A minibinder against a MoaD/ThiS family protein

A phenylalanine on a beta strand, close to two tyrosines and just ahead of the C-terminal tail, marked the binding site on this MoaD/ThiS family protein from an Alphaproteobacteria bacterium. All structures and effects described here came from a structural model, and remain plausible but untested predictions.

Target sequence: MATVRFTSALKRFLAAPPAEVAGATVGEALAAVFEARPALRGYVLDDQGALRRHVAVYIGGEAVRDRVKLSDPIGPEDDIYVFQALTGG

Starting binder, 82 residues: SNLNIEVFPGGDPVPYFEDFRRRVRGMSMEEQMREFREMLKRIIRVSARERGIEISDEEVERLADEHAEDLEPLVRTWARNQ

Structure prediction before any mutation:
Amino acid sequence: MATVRFTSALKRFLAAPPAEVAGATVGEALAAVFEARPALRGYVLDDQGALRRHVAVYIGGEAVRDRVKLSDPIGPEDDIYVFQALTGG
Amino acid sequence: SNLNIEVFPGGDPVPYFEDFRRRVRGMSMEEQMREFREMLKRIIRVSARERGIEISDEEVERLADEHAEDLEPLVRTWARNQ
Repeated sequence: MATVRFTSALKRFLAAPPAEVAGATVGEALAAVFEARPALRGYVLDDQGALRRHVAVYIGGEAVRDRVKLSDPIGPEDDIYVFQALTGG
Repeated sequence: SNLNIEVFPGGDPVPYFEDFRRRVRGMSMEEQMREFREMLKRIIRVSARERGIEISDEEVERLADEHAEDLEPLVRTWARNQ
């Protein structure tokens, strides 16, 4: 299973522990996270299902290429980092 | 709160991270983390200025440290892949 990890800035507002998820694409992995924790979706995706502008996702060390369909492939031992590039309290 | 400011001008951190990866190739992990913090400080100041937001040096340091701590595993991954 792949592991989805969130930054501490997001964790200040919501419980977002590392999540072990199945899926062939980053989009499927995120959907599994949101099924378990629906409140996270709005912080990561816009109303059209694309990554919000201030959100970056890395599969291992490489940025996700398809921010709209999230079709980038993932493997069962990948680390997926979800980074929210906001400042604040 | 009005503190939800996009850290990176344009809102997308990826170009800044890709430039960083090229600039620090070959440095030690300690040096790369130092450079990453310095980059974050510069970017935070630029973002605040572009938005007309006053930000103290102390707050810039605190925010840069918080983001650097969050992203240290990613920086380590980049260093390992060099």

The binder initially laid P13, V14 and F17 of helix 1 across the target patch around A56, Y58 and F83. Helix 3 covered the same aromatics and reached the target's T7, S8 and Y81, while the binder's N-terminal loop made backbone hydrogen bonds with the tail. Each design was made from the incumbent, the best one so far.

As a variant of the starting binder, H67N was predicted to bind far more strongly. The helix 3 histidine had rested on target F83 and hydrogen-bonded to the L86 backbone. Asparagine kept the F83 contact but bonded to target T7. The binder shifted, losing its backbone pairing with the tail and gaining a hydrogen bond from its E18 to target Y58. The smaller, neutral side chain may have let the helices seat better. This design became the incumbent.

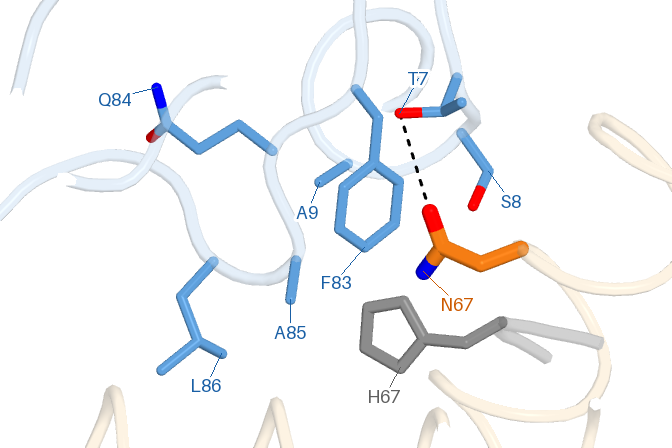
Binder H67N near target T7, F83 and L86, with the old side chain in gray, the new one in orange and target residues in blue. These views use one predicted model apiece and draw its polar contacts as dashes; a bond that most other predictions lack is treated as absent in the text.

From what the model said, F17T likely diminished binding severely. The helix 1 phenylalanine had spanned target Y58 and F83, whereas threonine reached only Y58. It formed a hydrogen bond there, but binder E18 lost its own. A small polar group was apparently a poor exchange for a ring covering both aromatics.

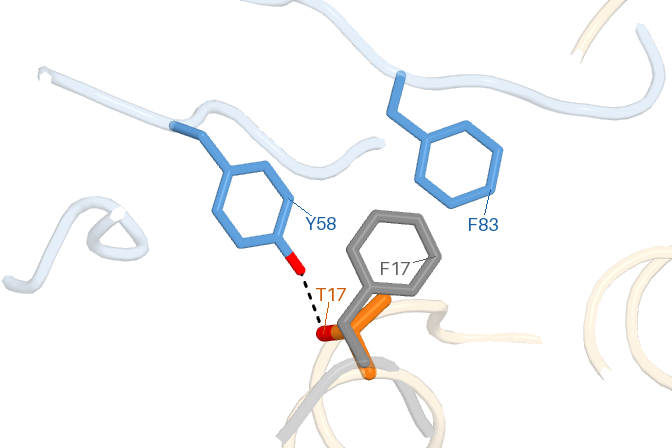
Binder F17T beside target Y58 and F83.

Here is what G10Q+F17V did to the binder: it lowered predicted affinity. The loop glutamine only grazed target R53 and H54, as glycine had. Valine kept target Y58 but, like threonine, fell short of F83. That suggested position 17 needed reach as well as hydrophobicity, although the two mutations were not separated.

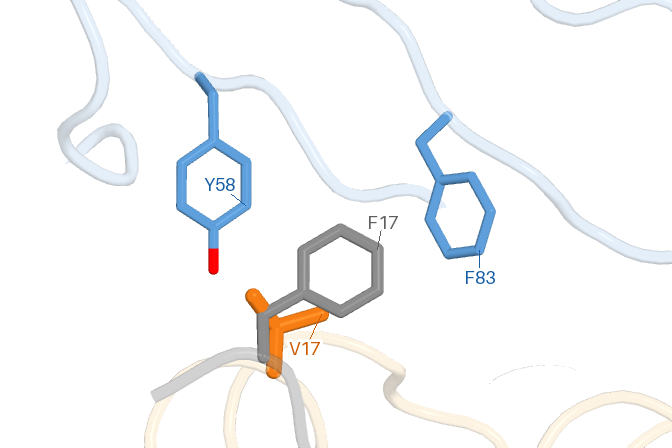
Binder F17V beside target Y58 and F83.

For variant R51Q, computed affinity was similar to the incumbent's. The helix 2 arginine had lain against target H54 and L86 and bonded to the L86 backbone, but sat near the positive target R52. Glutamine bonded instead to the backbone of target G88 and G89. Lost packing and relieved repulsion may have cancelled, and R51 stayed.

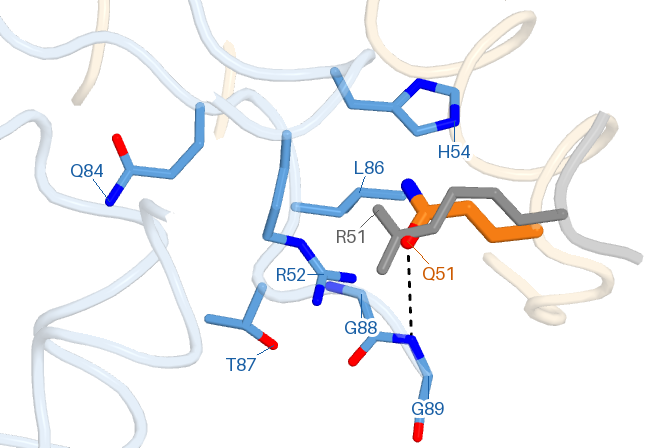
Binder R51Q with target R52, H54, L86, G88 and G89.

Relative to the incumbent, M29F+N67E was a far weaker binder in the model. Position 29, in helix 2, made no lasting target contact in either form. Glutamate at 67 retained target T7 and F83 and added a hydrogen bond to the A9 backbone, so the contacts did not explain the drop. The cost of partly burying a charge was one possibility.

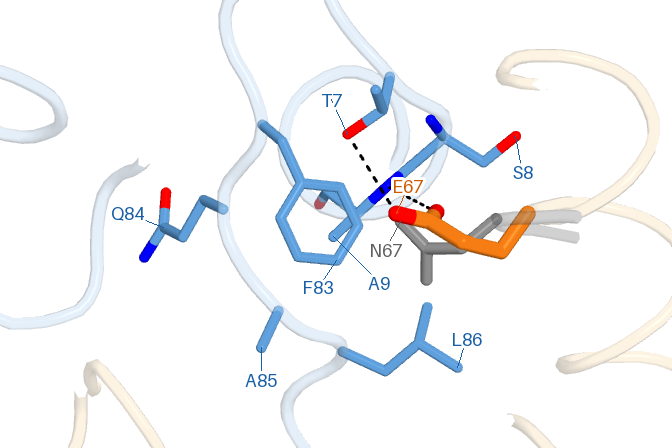
Binder N67E among target T7, A9 and F83.

According to the model, N67M+T77H likely weakened binding a great deal. Methionine stayed against target F83 but gave up the T7 hydrogen bond. Further along helix 3, histidine pressed on target G60 and G61, which threonine had only brushed, and bonded to the G61 backbone. The binder moved, and its L40 left target F83. Either the missing amide or the added bulk could have been responsible.

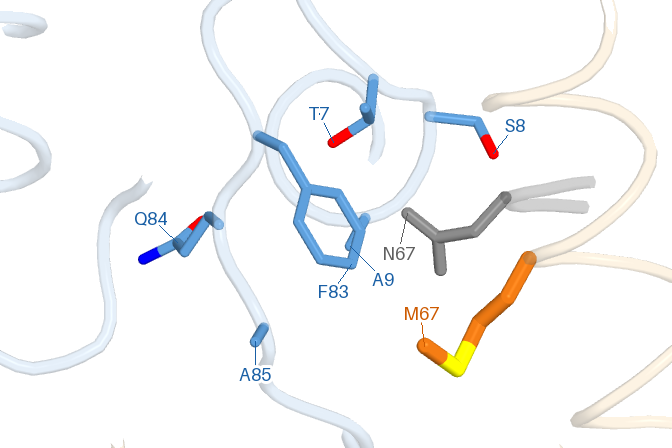
Binder N67M near target T7, S8 and F83.

The effect of L74V was to lower predicted affinity. Both side chains reached from helix 3 to target Y58 and Y81, but with valine the binder resettled, taking its F17 off target F83 and its P13 off H54. The shorter, beta-branched residue perhaps kept its contacts at the expense of helix 1.

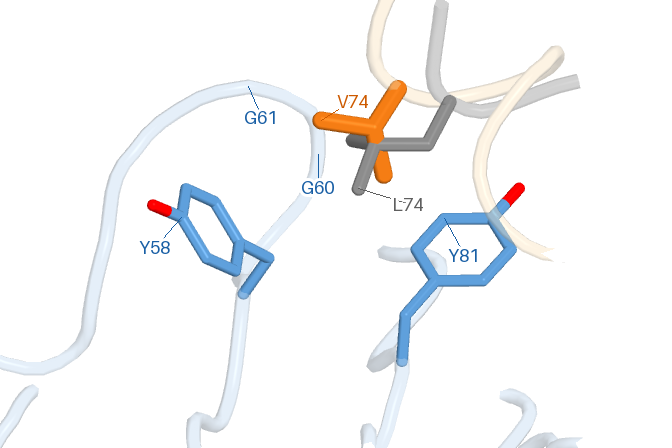
Binder L74V with target Y58 and Y81.

For P13Y+R51S, modelled affinity was lower than the incumbent's. Proline in helix 1 had fitted against target H54, A56 and F83; tyrosine added a hydrogen bond to H54 but lost A56. Serine at 51 gave up the arginine's hold on target H54 and L86. Packing was lost at both positions, and either loss might have mattered.

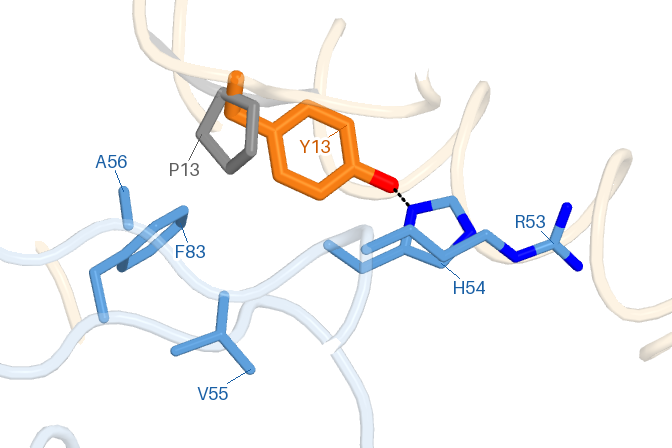
Binder P13Y near target H54, A56 and F83.

As a variant of the incumbent, I44V+L74M was expected to bind far more weakly. Shortening I44 in helix 2 removed a marginal contact with target A85 and L86. Methionine at 74 kept both target tyrosines and added F83, but the hydrogen bonds from binder N67 and D70 to target T7 and S8 disappeared. Disturbing that polar attachment may have outweighed the extra packing.

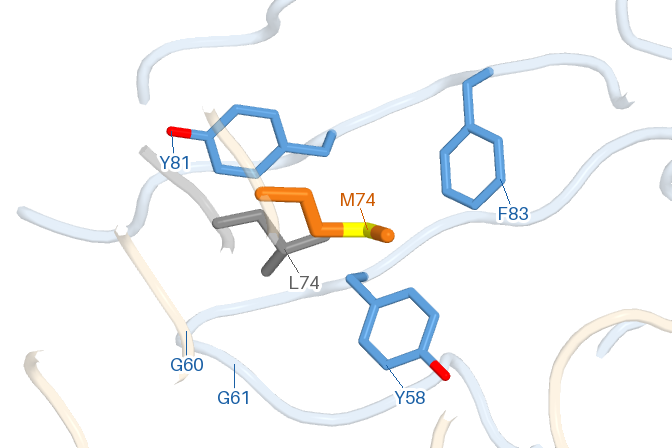
Binder L74M among target Y58, Y81 and F83.

The model indicated that G10R+S47A likely diminished binding sharply. The loop arginine only skimmed target R53, and alanine in helix 2 exchanged serine's faint contact with target L86 for one with A85. Binder R51 also lost its bond to the L86 backbone. These small changes hardly explained so large a loss, though added positive charge near R53 could have contributed.

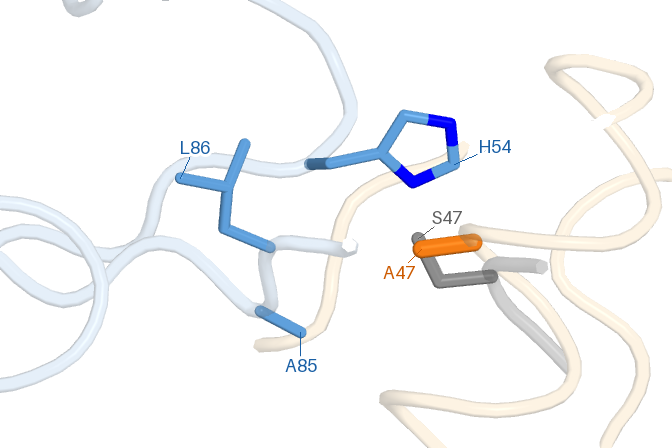
Binder S47A near target H54, A85 and L86.

Here is what L40Y did: it greatly lowered computed affinity. Leucine had reached from helix 2 to target F83, while tyrosine found no stable target contact. The binder shifted, its N-terminal loop returning to target T87 as helix 1 lost contacts with H54, A56 and Y58. The larger, more polar ring probably did not fit the leucine's space.

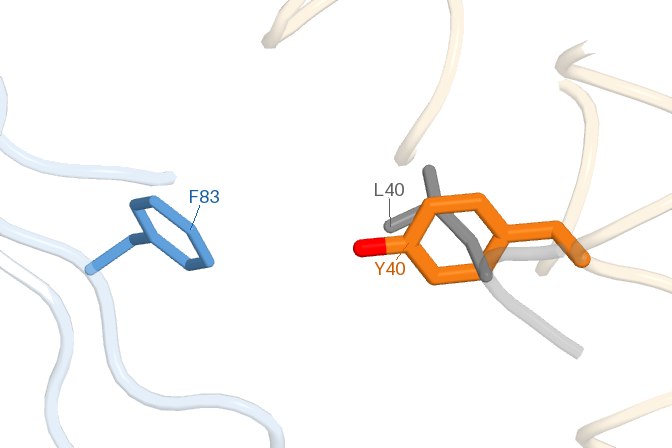
Binder L40Y with target F83.

For E6P+G11S, predicted affinity was higher than the incumbent's. Both mutations lay in the N-terminal loop. Position 6 had no persistent target contact before or after, and serine merely grazed target R53 and H54, where glycine had grazed H54. The contacts offered little explanation, but adding proline and replacing glycine both restrict a backbone, so the loop may have become more ordered. Both were carried forward with H67N as the new incumbent.

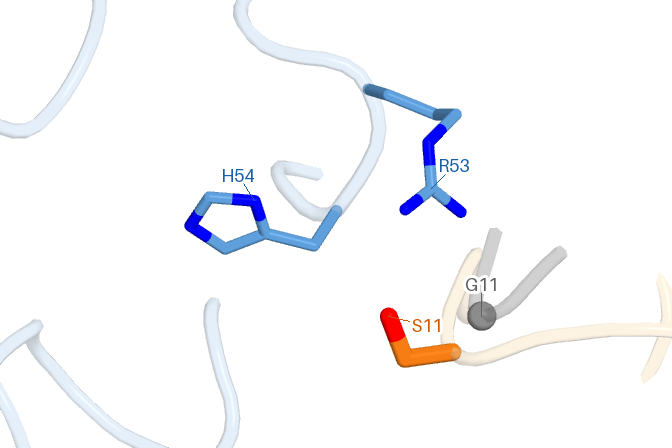
Binder G11S near target R53 and H54.

Against this incumbent, D12Y+E59D was predicted to be a far weaker binder. The loop aspartate had scarcely met the target, whereas tyrosine lay across its H54, V55, A56 and R67 and bonded to R67. However, binder P13 and V14 lost their contacts with target H54 and A56, and shortening E59 in helix 3 broke a salt bridge to target R12. The ring may have competed with helix 1, or the missing bridge may have mattered more.

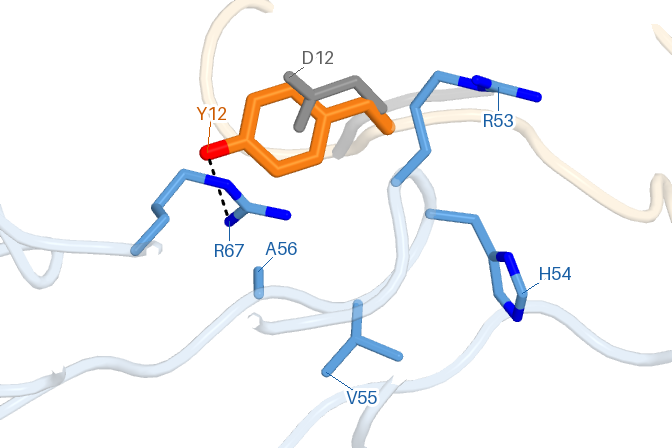
Binder D12Y with target H54, V55, A56 and R67.

From the model's account, R62E+D70Y likely reduced binding by a wide margin. Glutamate at binder position 62 removed a positive charge from beside target R12. Also in helix 3, tyrosine gave up D70's salt bridge to target K11, its bond to the S8 backbone and its contact with T7, for a glancing touch on Y81. The binder shifted and its N67 lost T7 too, making the loss of this polar network the likelier cause.

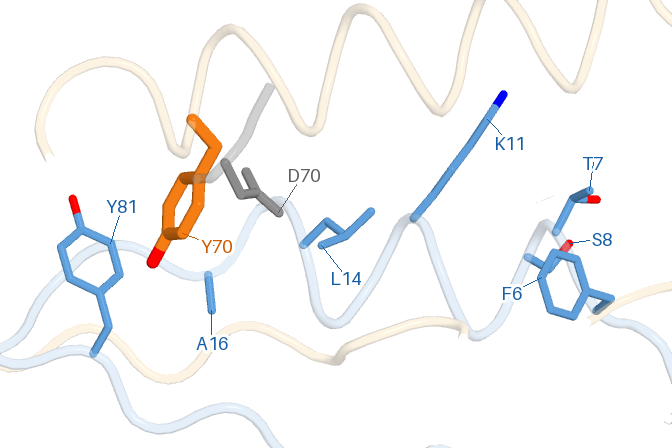
Binder D70Y with target T7, S8, K11 and Y81.

On its own, R62W left predicted affinity about unchanged. Tryptophan lay against target R12, replacing a pairing of like charges with a packing contact. That this brought no clear benefit suggested a tolerant position, and the incumbent kept its arginine.

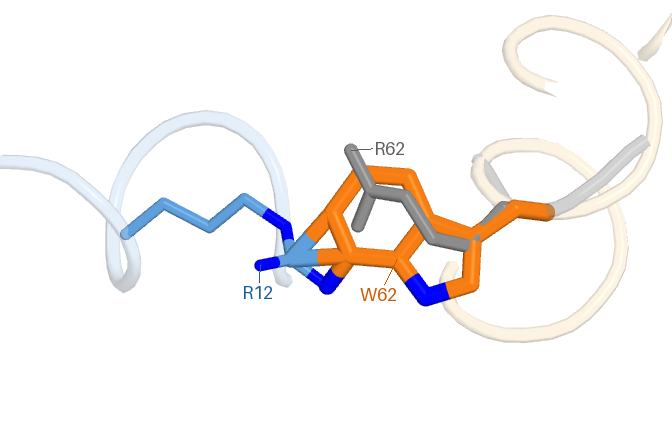
Binder R62W beside target R12.

For E18R+L71H, computed affinity was far below the incumbent's. The model could not place this binder reliably, so only the old contacts could be read. E18 had bonded to target Y58, and L71 in helix 3 had nestled against target T7, Y81 and F83. Reversing the charge at one site or adding polarity at the other could each have been disruptive.

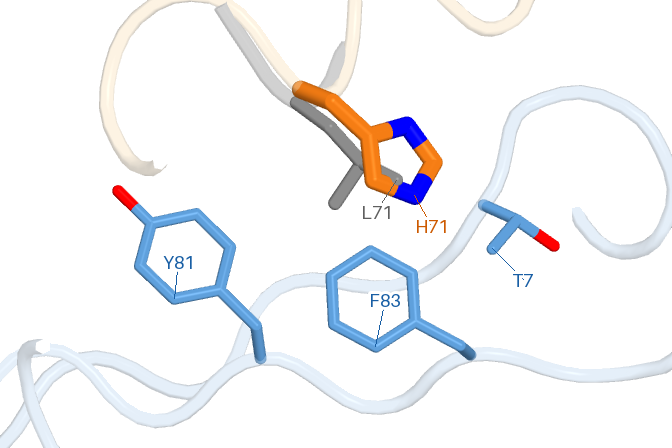
Binder L71H with target T7, Y81 and F83.

As a variant of the incumbent, F17W+P73V was predicted to bind far more weakly. Again no trustworthy binding geometry emerged. F17 had bridged target Y58 and F83, while P73 had only brushed Y81. Tryptophan may have been too large for that space, or replacing proline may have reshaped helix 3.

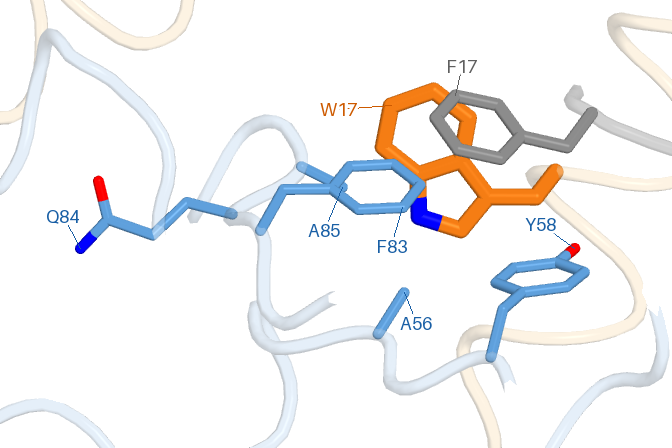
Binder F17W with target A56, Y58 and F83.

The best design overall was E6P+G11S+H67N, which had a confidently modelled interface and was predicted to bind far better than the start.

Final sequence: SNLNIPVFPGSDPVPYFEDFRRRVRGMSMEEQMREFREMLKRIIRVSARERGIEISDEEVERLADENAEDLEPLVRTWARNQ

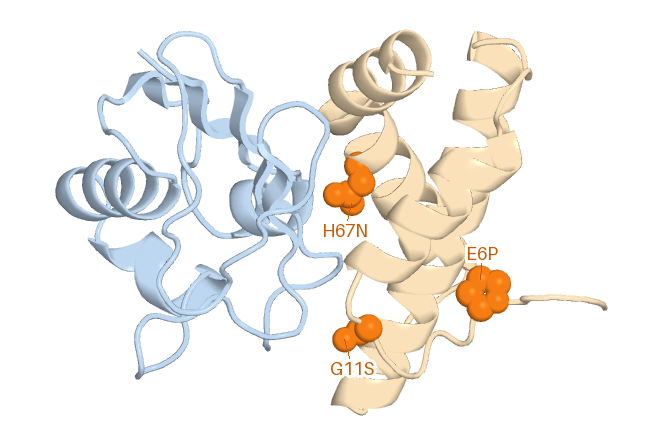
The final complex, with the target in pale blue, the binder in pale orange and the side chains of E6P, G11S and H67N as orange spheres.

The predictions favored closely fitted hydrophobic cover over the target's Y58, Y81 and F83. On the binder, that meant phenylalanine at 17 and leucines at 40 and 74, each supported by a single mutation, with P13, V14, L71 and W78 completing the patch. Beside it they favored a small, neutral hydrogen-bonding residue at 67, where asparagine engaged target T7 and S8 in the final complex.

Charged binder residues lined the rim: D70 paired with target K11, E59 with R12, E50 with R53 and R21 with E62, while E18 bonded to Y58. None was mutated alone, but designs that changed E18, E59 or D70 all fared much worse. The predictions also favored proline at 6 together with serine at 11, and tolerated glutamine at 51 or tryptophan at 62. They argued against shrinking or enlarging the side chains over the aromatic patch, against long or charged replacements at 67 in the combinations tried, and against gaining new contacts at the cost of the polar attachment to the target's T7, S8 and K11.